The site on this target, a DUF3846 domain-containing protein from Bacillota, poses a mixed chemical problem. Hydrophobic side chains that favor burial lie near acidic loops that favor water or a countercharge, while a strand offers backbone hydrogen bonds. All structures and binding outcomes here are computational estimates, and none has been measured.

Target sequence: MKILICEPGKHPYEKDIEHTLENLQKIVGGYIQAIYPYDEQVAVICNEDGIFLDLEWNRVVEKYGPIKGTFFICGLDFDDFCDLTDEQIKRYKKRFWNPEMLIPTPDGMIQVVISE

Starting binder: QKKSNNPEVATWYMLVELMLKNLRRMAKNLLEDAKYSDDLEALRDRYRRIEIKYEKAKEEKQKHFGDETLEEIDDLFSEVEALMKEARRVLGLN

Structure prediction before any mutation:
Amino acid sequence: MKILICEPGKHPYEKDIEHTLENLQKIVGGYIQAIYPYDEQVAVICNEDGIFLDLEWNRVVEKYGPIKGTFFICGLDFDDFCDLTDEQIKRYKKRFWNPEMLIPTPDGMIQVVISE
Amino acid sequence: QKKSNNPEVATWYMLVELMLKNLRRMAKNLLEDAKYSDDLEALRDRYRRIEIKYEKAKEEKQKHFGDETLEEIDDLFSEVEALMKEARRVLGLN
């Protein structure tokens, strides 16, 4: 299963993994949570407990909000996870290319996209 | 080459709301799984993890908003509390 992995502070990268629950959980470091922020057949998979753990802030994801820790994007076929297409990998690599910094303030957290 | 976008600002309200929505989902999933599983101790372990997270959500709400009435957040807290109470009943916890 071809996926796109996004780690805190890093550029996203593609990886081909065996589609098992164990492998999905290893990537996010715990139980998985699926988010569907886009109008196409893809899922964002993150740690179900992430917001409650002492993990690094990663990115703000559309329609959901801030994610802590590593997440990945995969394809969606009915209710099962599948390969991303090469076109989807290209688009989401561009979308998540730049790391983000989330800075706590008294009024909330400020998102700053880090470009080099 | 400066690609500075300042997308939607995350707030403490959004973070507390996100915690509570995740807790609601976890509690609903626990109750659904309890209908089909006979591994009572595994279900009880899941409940205890929800309880810890619920306390963290309460701490974050108190830290950033104190005793301020936040109608939608308070409704979410009440919903999660009701689900947790039902989970304790179903799992034989007091």
């Amino acid at each position: 299963m071809k996926i796109l992995i996004c780690e805190p502070g890093k550029h996203p990268y593609e990886k081909d993994i065996e589609h098992t629950l164990e492998n999905l959980q290893k990537i996010v470091g715990g139980y998985i949570q699926a988010i569907y922020p886009y109008d196409e057949q893809v899922a964002v998979i993150c740690n179900e407990d992430g917001i409650f753990l002492d993990l690094e802030w990663n990115r703000v994801v559309e329609k959901y909000g801030p994610i802590k820790g590593t997440f990945f994007i995969c394809g969606l076929d009915f209710d099962d996870f599948c390969d991303l297409t090469d076109e989807q990998i290209k688009r989401y690599k561009k979308r998540f290319w730049n790391p983000e910094m989330l800075i706590p303030t008294p009024d909330g957290m400020i998102q700053v996209v880090i470009s080099e | 080459q400066k690609k500075s976008n300042n997308p939607e600002v995350a707030t403490w309200y959004m973070l507390v709301e996100l915690m509570l929505k995740n807790l609601r989902r976890m509690a609903k999933n626990l109750l659904e799984d309890a209908k089909y599983s006979d591994d009572l101790e595994a279900l009880r372990d899941r409940y205890r993890r929800i309880e810890i997270k619920y306390e963290k959500a309460k701490e974050e709400k108190q830290k950033h908003f104190g005793d301020e009435t936040l109608e939608e957040i308070d409704d979410l807290f009440s919903e999660v509390e009701a689900l947790m109470k039902e989970a304790r009943r179903v799992l034989g916890l007091n």

The binder begins with A10 pairing backbones with target M109, and W12 resting on the target's P104 to M109 stretch. Its first helix covers target I51, F52 and Y64, while its second reaches target D49 and F52. This design is the initial baseline.

## Variant 1: E8->G

From what the model says, E8->G likely enhances binding. The binder's loop glutamate only grazes target Q111, and glycine brushes target D107, G108 and M109 instead. Removing a negative charge near D107, or freeing the backbone, may help. Binder R25 also gains a salt bridge to target E48. This variant becomes the baseline.

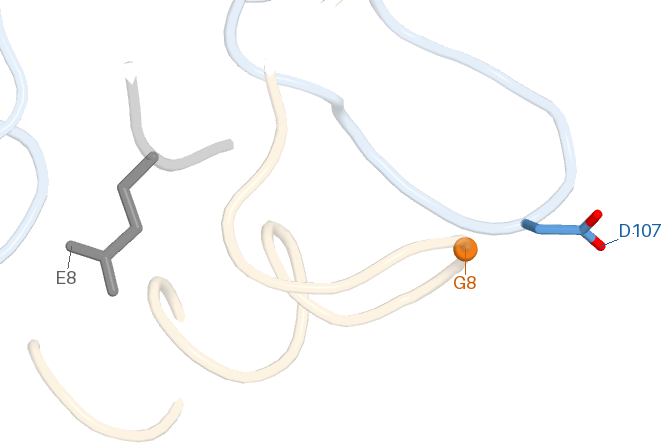
E8->G near target D107, with the old binder overlaid on the new pose, the old side chain gray, the new orange and target residues blue. These views use one predicted model apiece and draw its polar contacts as dashes; some don't hold up in repeat predictions, and the text doesn't count them.

## Variant 2: M19->L

Judged against the baseline, the M19->L variant's predicted hold is far looser. Methionine in the binder's first helix packs against target I51 and F52, whereas leucine yields no reliable pose. Both are hydrophobic, so methionine's flexible, unbranched shape may be what matters. The baseline stands.

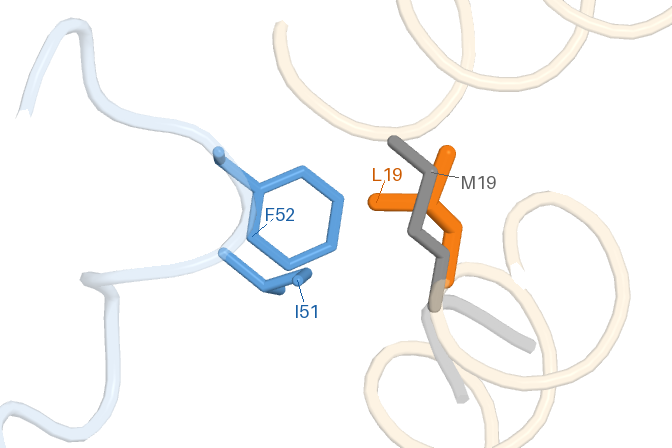
M19->L beside target I51 and F52.

## Variant 3: N22->D + K56->Y

With N22->D + K56->Y, the complex is expected to form less readily. Binder N22 hydrogen-bonds to target Q33 and Y64, and binder K56 to the backbone of target F52. The variant cannot be placed confidently and is dropped. Aspartate trades a hydrogen-bond donor for a charge and tyrosine adds bulk, so either could be responsible.

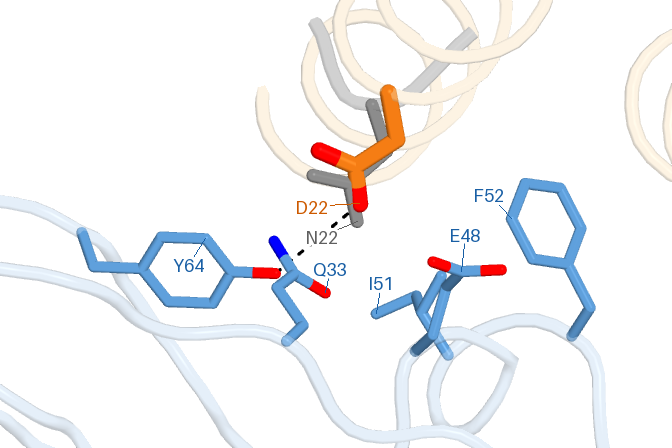
N22->D among target Q33, E48, I51, F52 and Y64.

## Variant 4: N5->K + K53->L

The N5->K + K53->L variant's modelled affinity probably sinks below the baseline. Binder position 5 makes no lasting contact either way. In the second helix, leucine keeps K53's packing on target F52 but loses its salt bridge to target D49. Binder R49 now pairs with target E48 and D49 and packs against target Y31. Neither mutation can be blamed individually, and neither is kept.

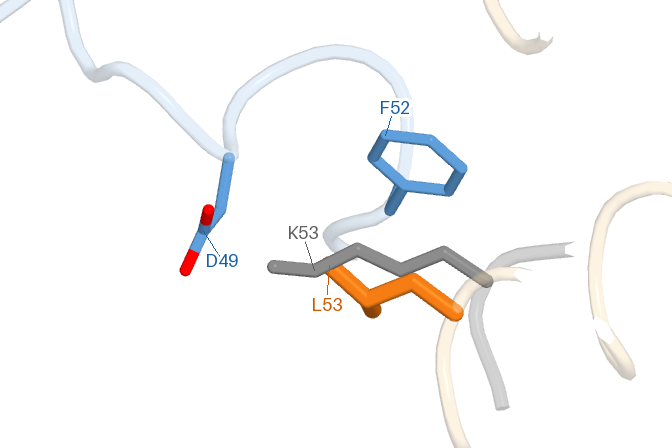
K53->L beside target D49 and F52.

## Variant 5: K53->G

In this model, K53->G appears to leave the binder far better at binding. Glycine gives up the salt bridge to target D49 and scarcely reaches target F52, while binder R49 engages target Y31 and D49. The preceding variant also recruits R49, so that alone cannot explain the gain. Removing bulk may let the helix settle more comfortably, as leucine would not. K53->G joins the baseline.

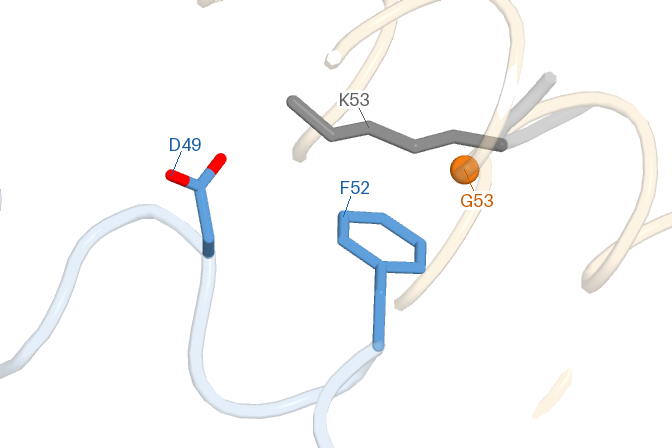
K53->G beside target D49 and F52.

## Variant 6: A10->I + L23->V

Grafting A10->I + L23->V onto the baseline improves its predicted grip. On the binder's strand, isoleucine keeps the backbone bond to target M109 and extends the packing from target P66 to V60 and M109. Its branched side chain also suits a strand. The smaller V23 still touches target F52, and binder N22 gains packing on target I51. Both mutations carry forward and share the credit.

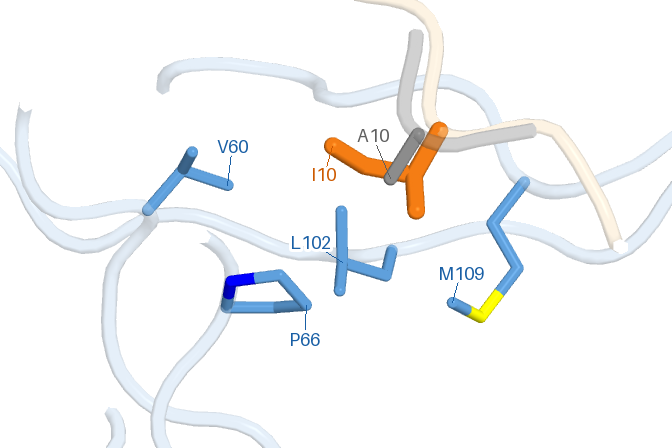
A10->I among target V60, P66, L102 and M109.

## Variant 7: L18->Y + M19->I

The model suggests that L18->Y + M19->I greatly diminishes binding. Binder L18 lies across target Y64, G65 and P66, but tyrosine keeps only P66. I19 still touches target I51 and F52, while binder L15 loses I51. A bulky ring, a branch at position 19, or both may disturb the helix's fit. The baseline is unchanged.

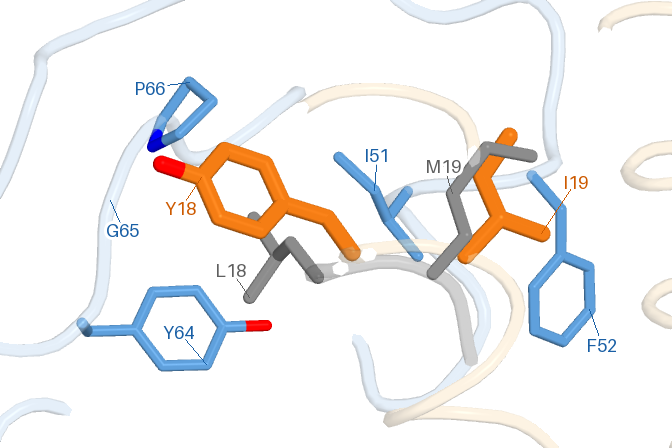
L18->Y + M19->I against target I51, F52, Y64, G65 and P66.

## Variant 8: G8->S

Against the baseline, the G8->S variant's computed hold is neither firmer nor looser. By now binder G8 makes a backbone hydrogen bond with target Q111. Serine preserves it and adds side-chain bonding to Q111, which may merely replace bonding to water. Glycine stays.

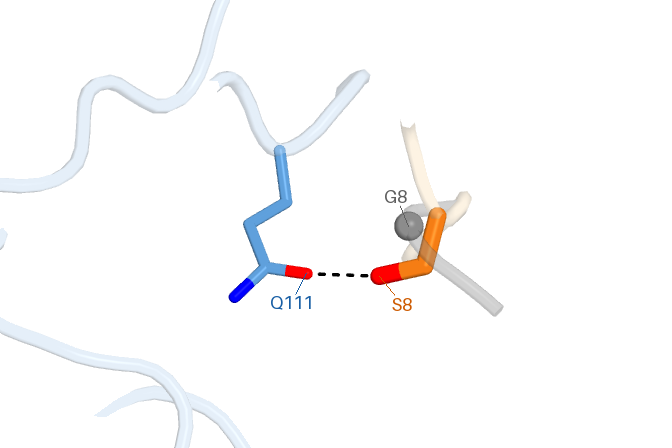
G8->S beside target Q111.

## Variant 9: V23->F

If the binder undergoes V23->F, its complex is predicted to form less readily. Valine touches target F52, and phenylalanine reaches I51 as well. However, binder M19 loses F52, and binder N22 loses its packing on I51 and F52. The ring seems to crowd out its neighbors, and valine stays.

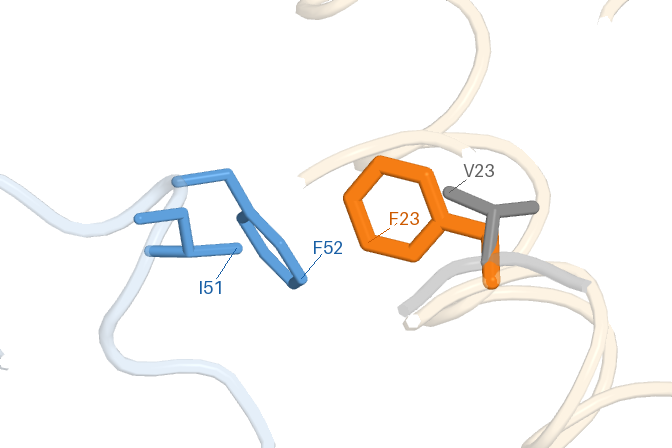
V23->F against target I51 and F52.

## Variant 10: E41->K

The E41->K variant's predicted affinity stays about level with the baseline. Neither side chain at this spot in the binder's second helix steadily touches the target, so the charge reversal probably goes unfelt. It is not kept.

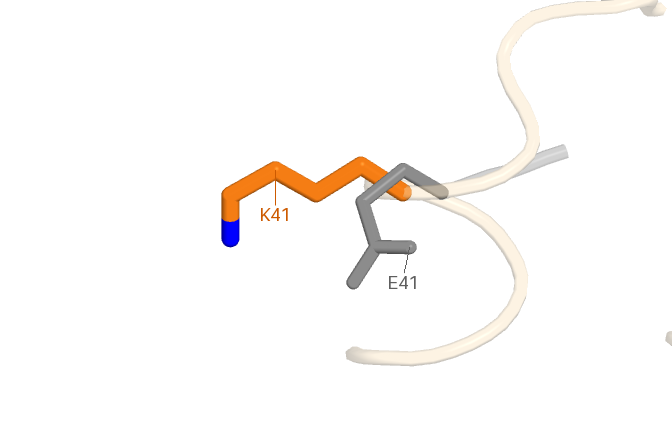
E41->K, with no target residue close enough to draw.

## Variant 11: R25->Y

In this model, R25->Y appears to leave the binder no better or worse at binding. Binder R25 now only skims target Q33, and tyrosine finds no stable partner, so little seems to be at stake. Arginine stays.

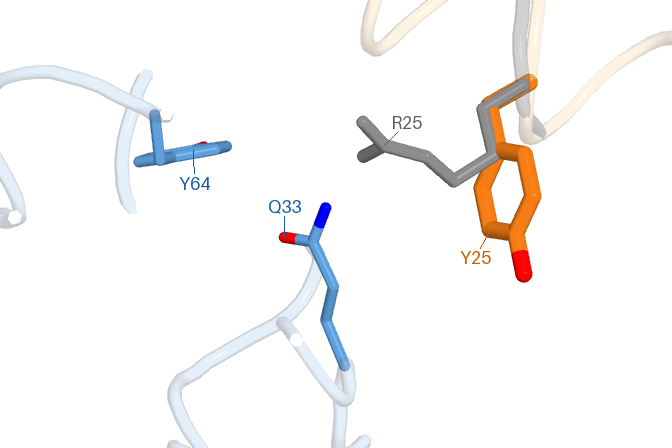
R25->Y near target Q33 and Y64.

## Variant 12: L18->F + R49->N

Adding L18->F + R49->N loosens the baseline's modelled grip. Phenylalanine keeps leucine's contacts and adds target I51, which binder L15 loses. Asparagine touches target D49 but, being short and neutral, gives up arginine's salt bridges to target E48 and D49 and its packing on target Y31. Lost charge pairing or crowding could explain the result. Both mutations are dropped.

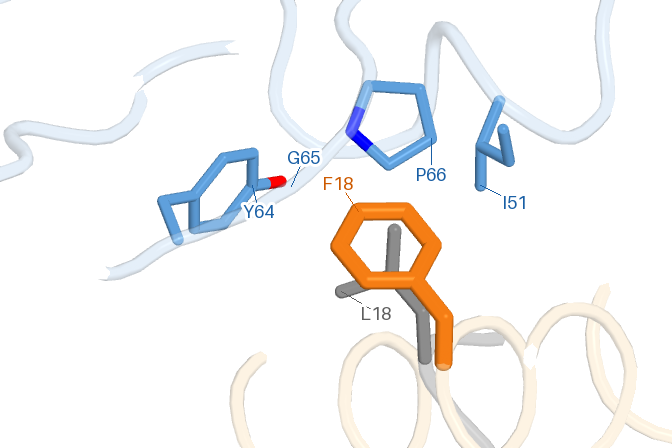
L18->F against target I51, Y64, G65 and P66.

## Variant 13: W12->R

According to the model, W12->R likely diminishes binding. The binder's tryptophan packs against target P104, D107, G108 and M109. Arginine retains hydrogen bonds to the backbones of target T105 and D107, but loses the one to P106 and the packing on P104 and M109. A charge near acidic D107 apparently cannot replace the broad ring. Tryptophan stays.

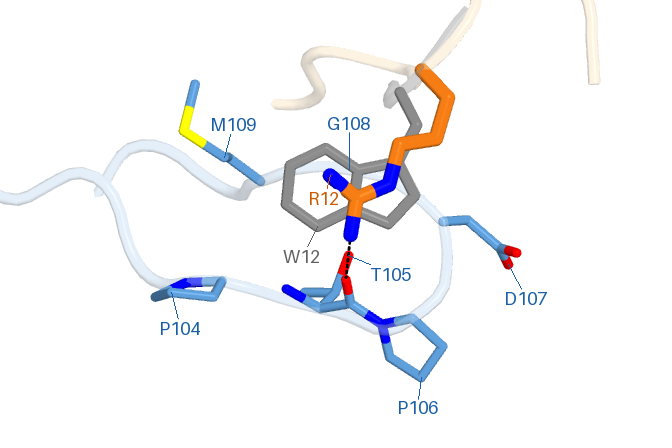
W12->R against the target's P104 to M109 stretch.

## Variant 14: V9->M

Compared with the baseline, the V9->M variant's predicted hold is about as firm. On the binder's strand, valine hardly touches target M109, while methionine packs against target G108, M109 and I110. The contacts do not explain why this brings no gain. Valine stays.

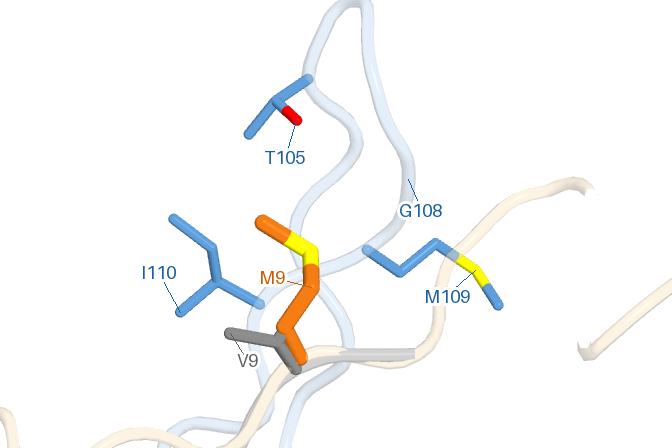
V9->M near target T105, G108, M109 and I110.

## Variant 15: Q1->F

With Q1->F, the complex is expected to form about as readily. The binder's first residue makes no persistent target contact in either form, so the ring presumably has nowhere to bury itself. The baseline stands.

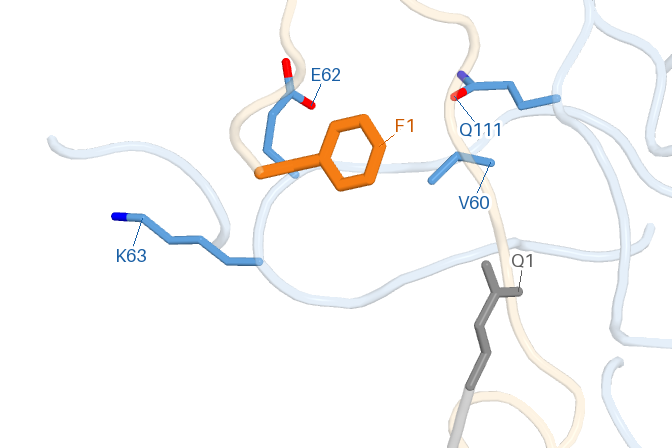
Q1->F near target V60, E62, K63 and Q111, with the old binder overlaid on the new pose.

## Variant 16: W12->R + R49->N

The W12->R + R49->N variant's computed affinity probably falls below the baseline. Binder R12 keeps the hydrogen bonds to the target backbone this time, yet again loses packing on target P104 and M109. Binder N49 again forfeits the salt bridges. Since W12->R is unfavorable alone, the cost of R49->N remains uncertain. Neither is kept.

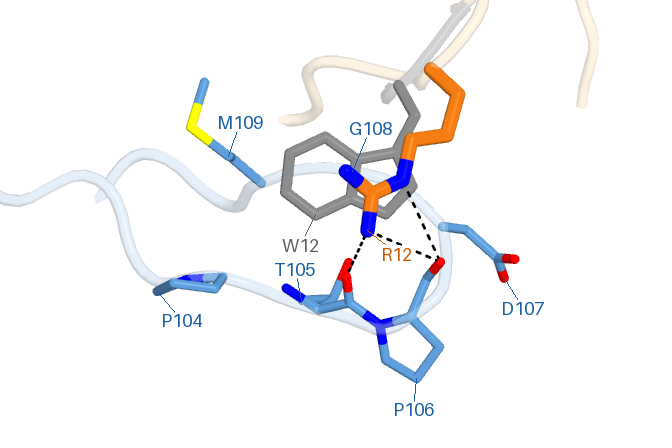
W12->R, from the double mutant, against the target's P104 to M109 stretch.

## Variant 17: R25->K

Putting R25->K into the baseline leaves its predicted grip essentially unchanged. In place of arginine's glancing contact with target Q33, lysine hydrogen-bonds to the backbone of target A34. As with tyrosine, this binder position seems peripheral. Arginine stays.

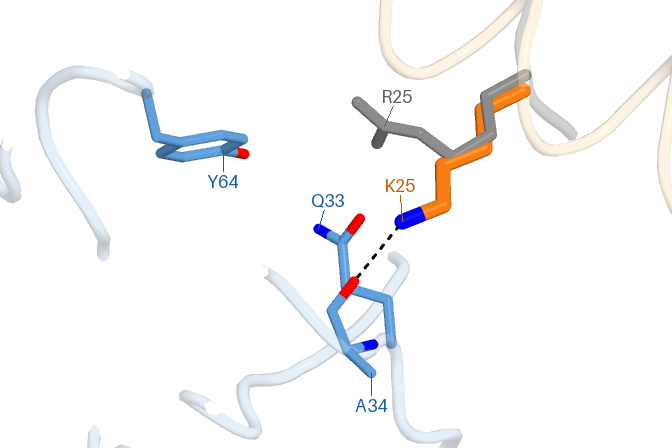
R25->K near target Q33, A34 and Y64.

## What the target wants

The best design is variant 6, which carries E8->G + A10->I + L23->V + K53->G. It has a confidently modelled interface and is predicted to bind far better than the start.

Final binder: QKKSNNPGVITWYMLVELMLKNVRRMAKNLLEDAKYSDDLEALRDRYRRIEIGYEKAKEEKQKHFGDETLEEIDDLFSEVEALMKEARRVLGLN

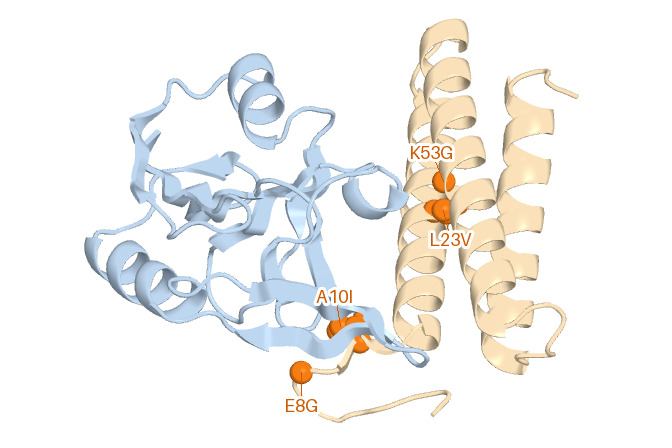
The final complex, with the target pale blue, the binder pale orange and side chains that differ from the start as orange spheres.

The predictions favor a binder that pairs backbones with target M109 and Q111, with glycine or serine at position 8 and a broad aromatic, W12, over the target's P104 to M109 stretch. I10 packs well against target V60 and P66, though its benefit appears only together with V23.

Around target I51, F52 and the Y64 to P66 segment, they favor fit over size: binder L15, L18, an unbranched M19 and a small V23, with neutral N22 bonding to target Q33 and Y64. Binder R49 supplies a countercharge to target E48 and D49, although its role is never tested alone, and position 53 does best with glycine.

The predictions argue against leucine at binder position 19, arginine at 12 and phenylalanine at 23. Paired mutations also cast doubt on aromatics at 18 and aspartate at 22. The changes tried at positions 1, 9, 25 and 41 make little predicted difference, even when they add contacts.